The target is a retrotransposon gag domain-containing protein from Sesamum; the binder is an antibody Fv, with VH and VL each numbered sequentially.

Target sequence: MADELPANCRKPAVTEYDGTTDPQEHLSRFENATLLHRYMDEIKCRIFVTTFSGTAQQWFNQLPTGAIGSFQEFRSLFLCQFANSRIKKTRA

Starting VH and VL: VH: EVHLQQSGPELVKPGASVKMSCKTSGYSFSRGSIHWMKQSHGKSLEWIGGIELLFNNITYNQKFKVRATLTVGRSSSTAYMDLRSLTSEDSAVYYCVRRYTRRGSLRMVWGAGTTVTVSS VL: DIVLTQSPGSLTVSLGQRATISCRASESVLFNGKNYLHWYQQKPGQSPKLLIYRASNLEFGIPARFNGSGSGTDFALTINPVEADDVATYFCQQDVTRLWTFGGGTKLEIK

Computed backbone of the complex, before any changes:
Amino acid sequence: MADELPANCRKPAVTEYDGTTDPQEHLSRFENATLLHRYMDEIKCRIFVTTFSGTAQQWFNQLPTGAIGSFQEFRSLFLCQFANSRIKKTRA
Amino acid sequence: EVHLQQSGPELVKPGASVKMSCKTSGYSFSRGSIHWMKQSHGKSLEWIGGIELLFNNITYNQKFKVRATLTVGRSSSTAYMDLRSLTSEDSAVYYCVRRYTRRGSLRMVWGAGTTVTVSS
Amino acid sequence: DIVLTQSPGSLTVSLGQRATISCRASESVLFNGKNYLHWYQQKPGQSPKLLIYRASNLEFGIPARFNGSGSGTDFALTINPVEADDVATYFCQQDVTRLWTFGGGTKLEIK
């Protein structure tokens, strides 16, 4: 995709998130890595997606059109999805 | 306020291609999504495809996937649909729709439509 | 694809009466506590107009006599009281996935 990120944006130096580790820790690392760039909200959302792999990428690809309107919304959806998924392995 | 201006009517022969435009204004182009619908006379709407602008994700209805191409010109705030290999069954009104959220409320702004007539 | 089935296909009512149009989805349209089902009105020669979004939220400028209800797979649009200006075709539409689908439409007429 030719215009996915502006030329002055940088991919953050964080480990990709595959849906199996602590999502709050991933979010904290991402926010720290992007703190000084002061990205506008929509650019921050686009950069956050670049950190996804595996199950996280699959989850993102299945979201409803327009489900994410801000980074605050993206953060909330992300934490809700993966915090519960990490805990949910219980016997029936 | 968001406004959509669609390109004018097209009269084409079978086998031709048509490229329609949908210029938007009044809201950040990088937010929301733009979708294309077909409506034959007296019929329901068929969704052709859409572009989620924030992530540049393009999704097509499988019925149209091989013949339709959706693109955007971000500097001109314009969405385009190229529809190829036209037959008489493609004669219809084609709408573009801007879907976005503002202050928690969903907005769906429709263009006036582009009439395509395929004549043999 | 999520199939939306509207009923009835057409509906004739008297002025001042209640009209109810149903929409049934082949799969749930509920995501994160929200029902991604919307209702449109289309008059001849015009573009569709959004009436109700996310099942039950009235769009700005739409009269309160339009009401949406339902959740999951079963939804209804109620018009009460019906006025002459309501003669139109009504569609439901879902966007819970990136693959949008529309109901077949319901034509409302006044007798």

All structures and outcomes below are model predictions, not measurements, so real binding effects may differ.

The first variant carried VH Glu52Asp + VH Asn56Asp, both in CDR-H2, and it scored above the starting design, so both mutations were kept. The starting design had no confidently placed complex, which leaves no earlier contacts to compare. In the variant, Asp52 came lightly against the target's Gly66 and Asp56 against its Ala2. Glu52Asp shortened an acidic side chain, while Asn56Asp added a negative charge at almost the same size. Contacts this slight do not explain the predicted gain.

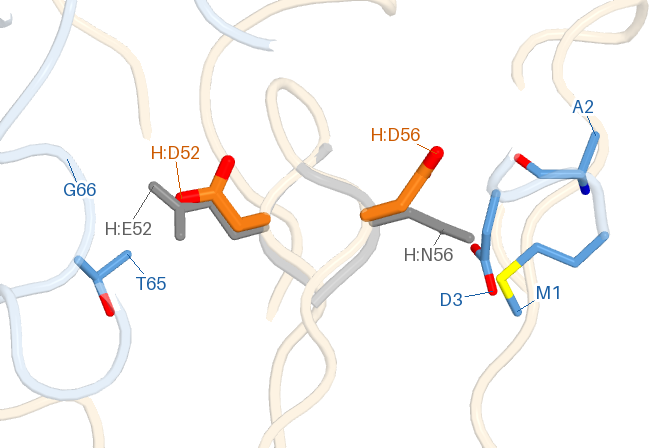
VH Asn56Asp and VH Glu52Asp, with the old side chains in gray, the new ones in orange, and target residues Met1, Ala2, Asp3, Thr65 and Gly66 in blue. Each close-up shows one of several predicted models, with close polar atoms joined by dashes; the text goes by what most predictions agree on, which may be fewer bonds.

The next variant combined VH Leu54Ala + VH Asp56Asn, again in CDR-H2. Its predicted affinity fell, and neither mutation was kept. Leu54 had rested against the target's Glu42 and Cys45, while its backbone hydrogen-bonded to Arg46. Ala54 kept only the backbone bond, probably because its side chain is too small to fill the same space. Asn56 lost the light touch on Ala2. The whole pose also shifted, costing VH Arg31 its salt bridge with Asp41 and VH Phe55 its contact with Cys45, so the drop cannot be pinned on one mutation.

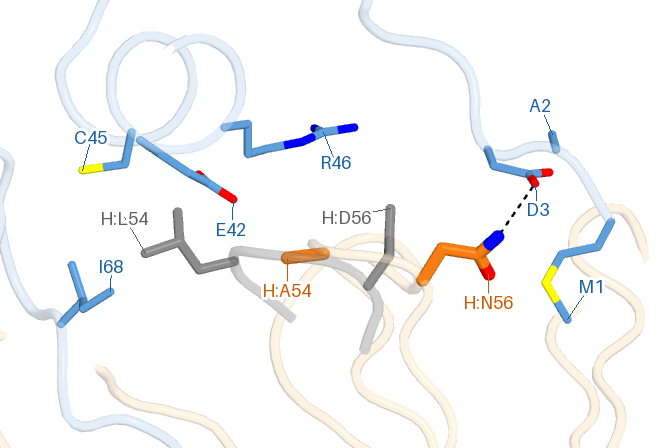
VH Leu54Ala and VH Asp56Asn near target residues Met1, Ala2, Asp3, Glu42, Cys45, Arg46 and Ile68.

VH Leu54Thr + VL Tyr36Asn + VL Asp95Ser came next, touching CDR-H2, CDR-L1 and CDR-L3. Computed binding went down, and the best design so far stayed as it was. In that design, Leu54 covered Glu42 and Cys45, VL Tyr36 lay on Pro64, and VL Asp95 skimmed Pro64 and Thr65. The variant had no reliable pose, so its new contacts are unknown. Threonine is more polar than leucine, and asparagine lacks tyrosine's aromatic ring; either change may have weakened the nonpolar contacts.

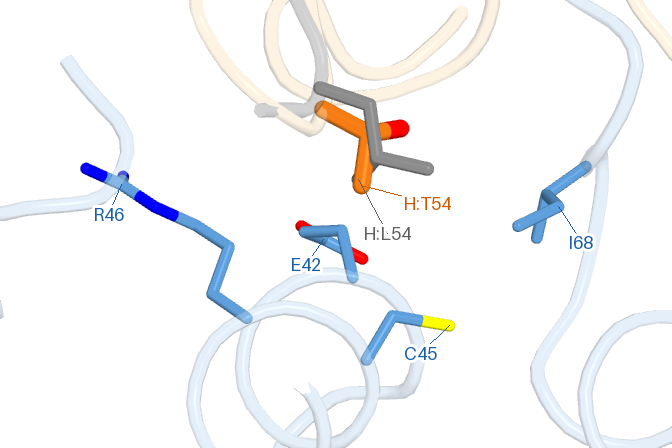
VH Leu54Thr near target residues Glu42, Cys45, Arg46 and Ile68.

In VH Arg31Lys + VH Phe55Ser, one mutation sat in CDR-H1 and the other in CDR-H2. This variant scored far below the best design so far and was dropped. Arg31 had formed salt bridges with Asp41 and Glu42. Phe55 had been in contact with Cys45, Arg46, Val49, Phe60, Ile68 and Phe74. No dependable pose emerged for the variant, but serine is small and polar, so it probably could not replace phenylalanine's broad nonpolar contact. The part played by Arg31Lys remains unseparated.

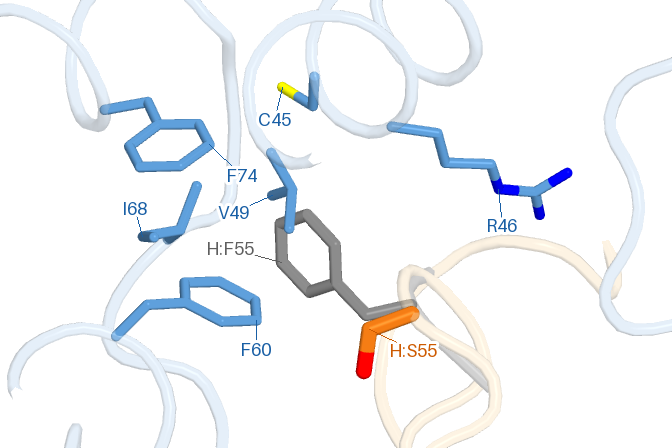
VH Phe55Ser, laid onto the earlier design's pose, with target residues Cys45, Arg46, Val49, Phe60, Ile68 and Phe74.

VH Asn57Val + VH Arg99Gln + VH Arg107Lys changed one CDR-H2 residue and two in CDR-H3. Predicted affinity rose, and all three mutations were carried forward. Where Asn57 had only grazed the target's Phe60, Val57 settled against it, a plausible benefit of a nonpolar side chain beside an aromatic one. Arg99 had hydrogen-bonded through its side chain to the backbone of Thr65; Gln99 kept only a faint contact there. Residue 107 had no steady target contact before or after. The gain belongs to the set, not to any one member.

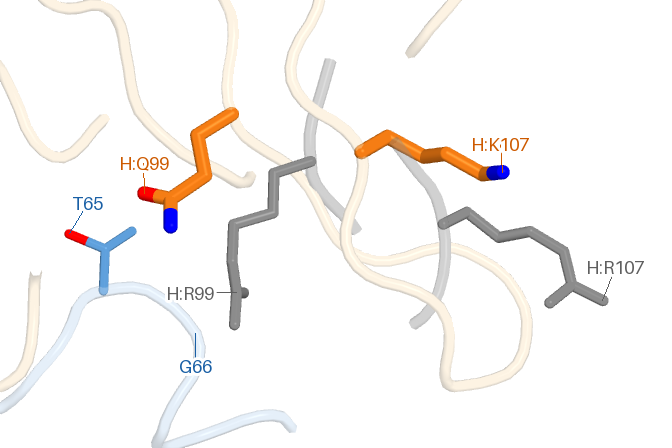
VH Arg99Gln and VH Arg107Lys, with target residues Thr65 and Gly66.

Next came VH Ser33Ala + VL Asp95Gly, in CDR-H1 and CDR-L3. The pair scored above the best design so far and was carried forward. Ala33 touched Thr65 less than Ser33 had, and residue 95 stayed at the edge of Pro64. Nearby, however, VH Asp52 now lay against Thr65, and VH Gln99 both contacted Thr65 and hydrogen-bonded to its backbone. The smaller Ala33 may have left room for these neighbors. One contact was lost: the hydrogen bond from Leu54's backbone to Arg46.

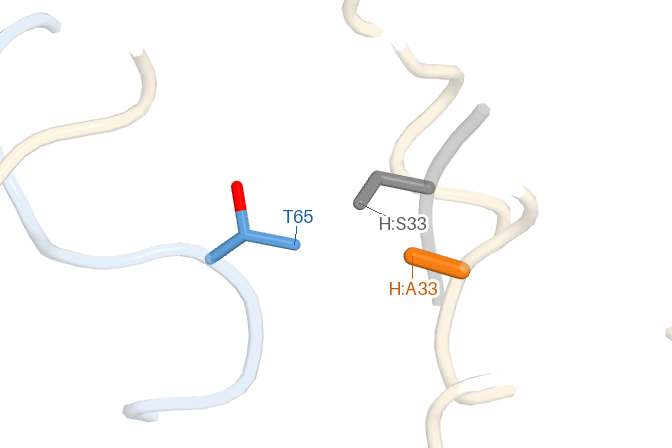
VH Ser33Ala beside target residue Thr65.

With VH Ser30Arg + VH Phe55Ile, in CDR-H1 and CDR-H2, computed binding went down, and the variant was set aside. Ser30 had hydrogen-bonded to Glu42; Arg30 instead made a salt bridge with Glu42 and also contacted Met40. Ile55 reached only Phe60 and Ile68, losing Phe55's contacts with Cys45, Arg46, Val49 and Phe74. Isoleucine is nonpolar but smaller and not aromatic, which may explain the narrower contact. The added salt bridge did not offset the variant's overall loss.

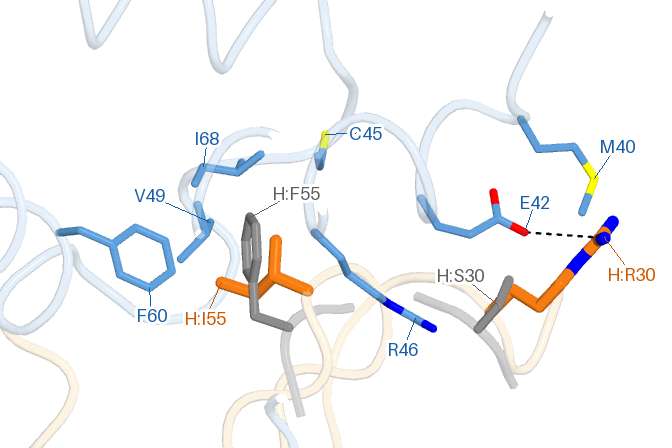
VH Phe55Ile and VH Ser30Arg near target residues Met40, Glu42, Cys45, Arg46, Val49, Phe60 and Ile68.

VH Arg31Asn + VH Phe55Trp was predicted to hurt binding badly, so the best design so far remained unchanged. Asn31 had no steady contact in place of Arg31's salt bridge with Glu42, as expected from losing the positive charge. Trp55 kept Cys45, Arg46, Val49 and Phe60 but lost Ile68 and Phe74. Ser30's bond to Glu42, Asp52's contact with Thr65 and Val57's contact with Phe60 disappeared too. The two mutations' shares cannot be separated.

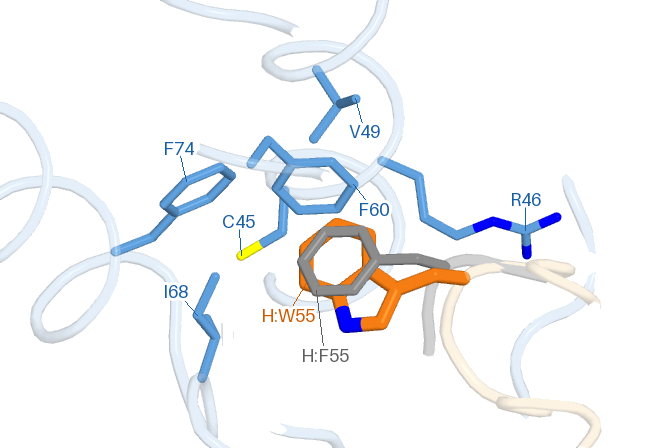
VH Phe55Trp with target residues Cys45, Arg46, Val49, Phe60, Ile68 and Phe74.

VH Arg31Lys + VH Gln99Glu + VH Met108Ala changed CDR-H1 once and CDR-H3 twice. It scored below the best design so far and was not kept. Lys31 retained the positive charge but only brushed Glu42, without the salt bridge. Glu99 hydrogen-bonded to Thr65 but lost Gln99's bond to that residue's backbone and its closer packing. Glutamine's neutral amide may suit this spot better than a charged acid. Residue 108 had no steady contact either way, while Ala33 gained contact with Thr65.

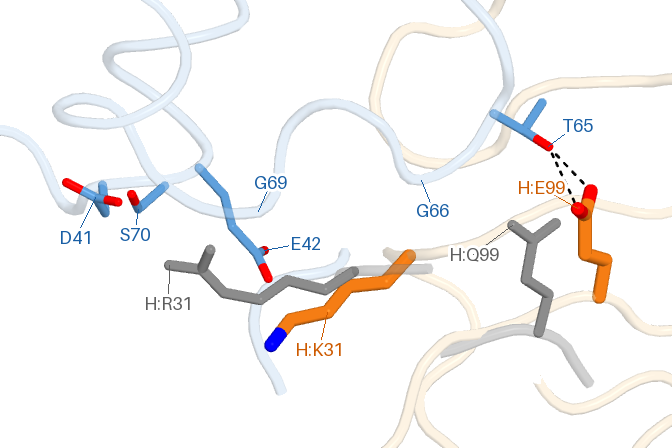
VH Gln99Glu and VH Arg31Lys, with target residues Asp41, Glu42, Thr65, Gly66, Gly69 and Ser70.

In VH Ser30Phe + VL Gly95Trp + VL Arg98Asn, the mutations fell in CDR-H1 and CDR-L3. Predicted affinity dropped sharply, and none was retained. Phe30 lay against Glu42 but could not keep serine's side-chain hydrogen bond. Trp95 gained contact with Pro64 and Ala67. Asn98 exchanged Arg98's bond to the backbone of Asn61 for bonds to Thr65. Meanwhile, Val57 lost Phe60, and Gln99 lost its bond to Thr65's backbone. More contact at residue 95 therefore did not bring a better overall prediction.

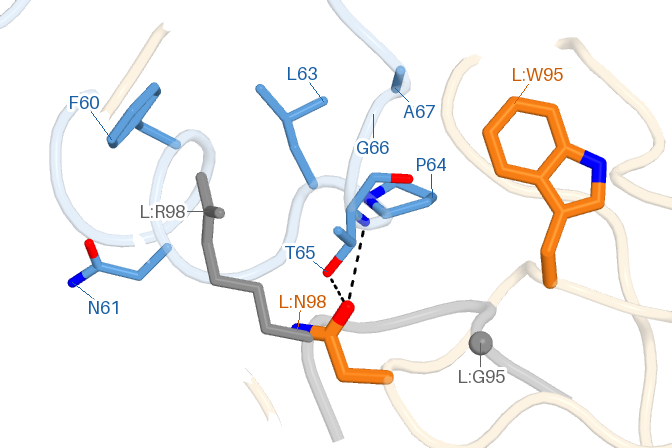
VL Arg98Asn and VL Gly95Trp near target residues Phe60, Asn61, Leu63, Pro64, Thr65, Gly66 and Ala67.

VH Phe55Trp + VH Asp56Phe + VL Asn32Ser altered CDR-H2 and CDR-L1. The variant scored far below the best design so far and was discarded. Trp55 touched all six target residues that Phe55 had, so lost contacts at that position do not explain the fall. Phe56 could not maintain Asp56's salt bridge with Arg46, since it has no charge, and lay against Glu4 instead. Ser32 touched Leu77 more weakly than Asn32 had, and Val57 again lost Phe60.

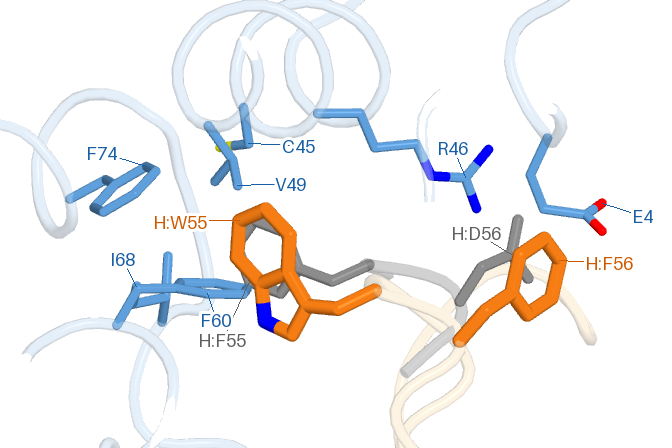
VH Phe55Trp and VH Asp56Phe with target residues Glu4, Cys45, Arg46, Val49, Phe60, Ile68 and Phe74.

VH Ser30Thr + VL Gly95Asp was a small change in CDR-H1 together with the return of the original acid in CDR-L3. It was expected to hurt binding, and the best design so far stood. Thr30 kept the hydrogen bond to Glu42, and residue 95 still only skirted Pro64. These contacts do not explain the lower score.

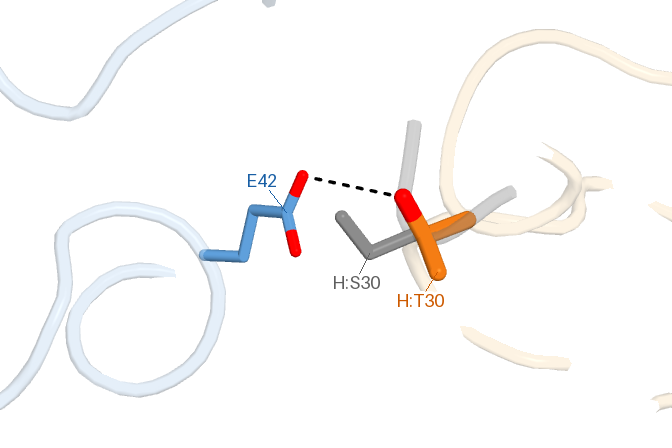
VH Ser30Thr beside target residue Glu42.

For VH Asp56Gln + VL Val96Trp, in CDR-H2 and CDR-L3, computed binding went down and neither mutation was kept. Gln56 barely met Arg46, where Asp56 had formed a salt bridge; the missing negative charge is a likely reason for that lost interaction. Trp96 made firmer contact with Pro64 than Val96 had. Leu54's backbone and VL Arg98's side chain gained hydrogen bonds, to Arg46 and to Leu63's backbone respectively, but Asp52 lost Thr65.

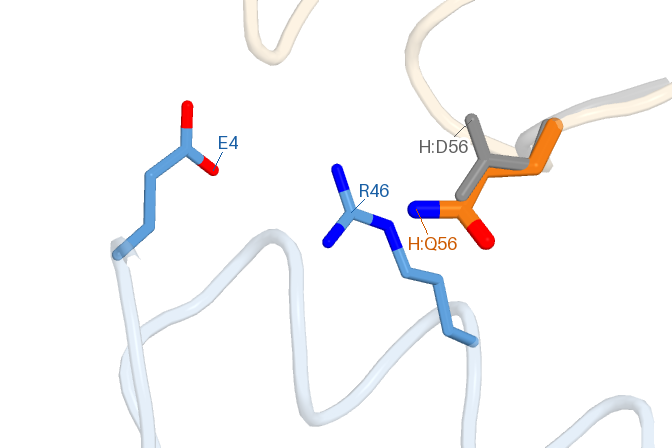
VH Asp56Gln near target residues Glu4 and Arg46.

VH Ala33Leu + VL Asn32Tyr + VL Arg98Tyr placed larger side chains at the first two positions and removed a positive charge at the third. Predicted affinity fell steeply, and the variant was rejected. Ala33 had lightly touched Thr65, Asn32 had rested on Leu77, and Arg98 had bonded to Asn61's backbone. With no trustworthy pose for the variant, the fate of those contacts is unknown. Crowding from the added bulk is possible but unproven.

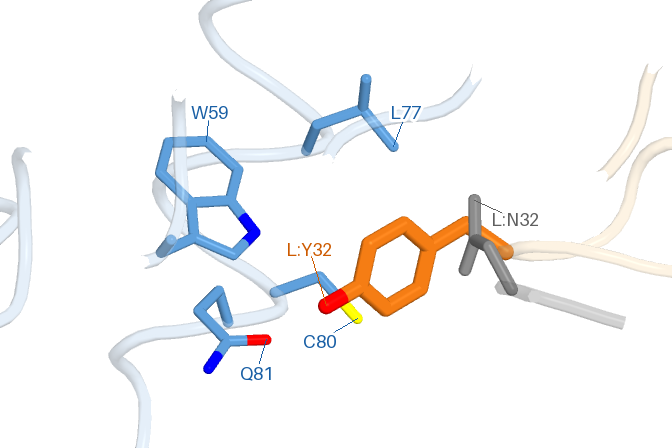
VL Asn32Tyr near target residues Trp59, Leu77, Cys80 and Gln81.

VH Asp56Asn + VH Gln99Arg restored two original residues, in CDR-H2 and CDR-H3. The variant scored far below the best design so far and was not carried forward. Asn56, uncharged, had no steady contact in place of Asp56's salt bridge with Arg46. Arg99 still lay against Thr65 and bonded to its backbone, adding a bond to Gly66's backbone. Val57 lost Phe60, although Leu54's backbone regained its bond to Arg46. The extra bonding at residue 99 did not offset the overall predicted loss.

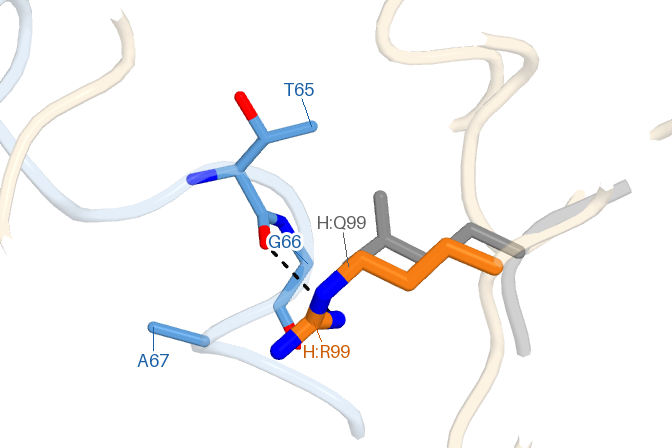
VH Gln99Arg with target residues Thr65, Gly66 and Ala67.

The overall best was therefore the design carrying VH Ser33Ala, Glu52Asp, Asn56Asp, Asn57Val, Arg99Gln and Arg107Lys, plus VL Asp95Gly. It scored far above the starting design, with a moderately confident predicted interface.

Best VH and VL: VH: EVHLQQSGPELVKPGASVKMSCKTSGYSFSRGAIHWMKQSHGKSLEWIGGIDLLFDVITYNQKFKVRATLTVGRSSSTAYMDLRSLTSEDSAVYYCVRQYTRRGSLKMVWGAGTTVTVSS VL: DIVLTQSPGSLTVSLGQRATISCRASESVLFNGKNYLHWYQQKPGQSPKLLIYRASNLEFGIPARFNGSGSGTDFALTINPVEADDVATYFCQQGVTRLWTFGGGTKLEIK

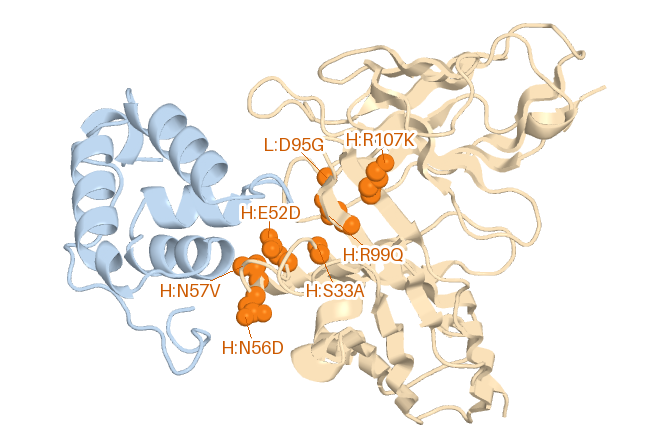
The whole complex, with the target in pale blue, the binder in pale orange, and side chains that differ from the start shown as orange spheres.

For this target, the predictions favor a broad nonpolar contact anchored by VH Phe55, which meets Cys45, Arg46, Val49, Phe60, Ile68 and Phe74. Serine, isoleucine and tryptophan there all came in variants that scored lower, even when tryptophan kept every contact. Leu54 and Val57 add nonpolar contact; alanine and threonine at 54 fared worse in combination.

Around that center, charge matters. Asp56 suits Arg46, and variants with asparagine, glutamine or phenylalanine there lost ground. Arg31 suits Glu42, and lysine was no adequate substitute in the combinations tried. Ser30 also bonds to Glu42; arginine, phenylalanine and threonine brought no predicted benefit in their variants.

Near Thr65, the best design pairs a small Ala33 with Asp52 and a neutral, polar Gln99. On VL, the predictions favor keeping Asn32 by Leu77, Tyr36 by Pro64 and Arg98 by Asn61's backbone, with a small Gly95 at the edge. The patterns to avoid are shrinking or polarizing the nonpolar center, removing the charges that face Arg46 and Glu42, and assuming that bulk or an extra bond must help. Because every variant combined mutations, these remain leads about single positions, not proof.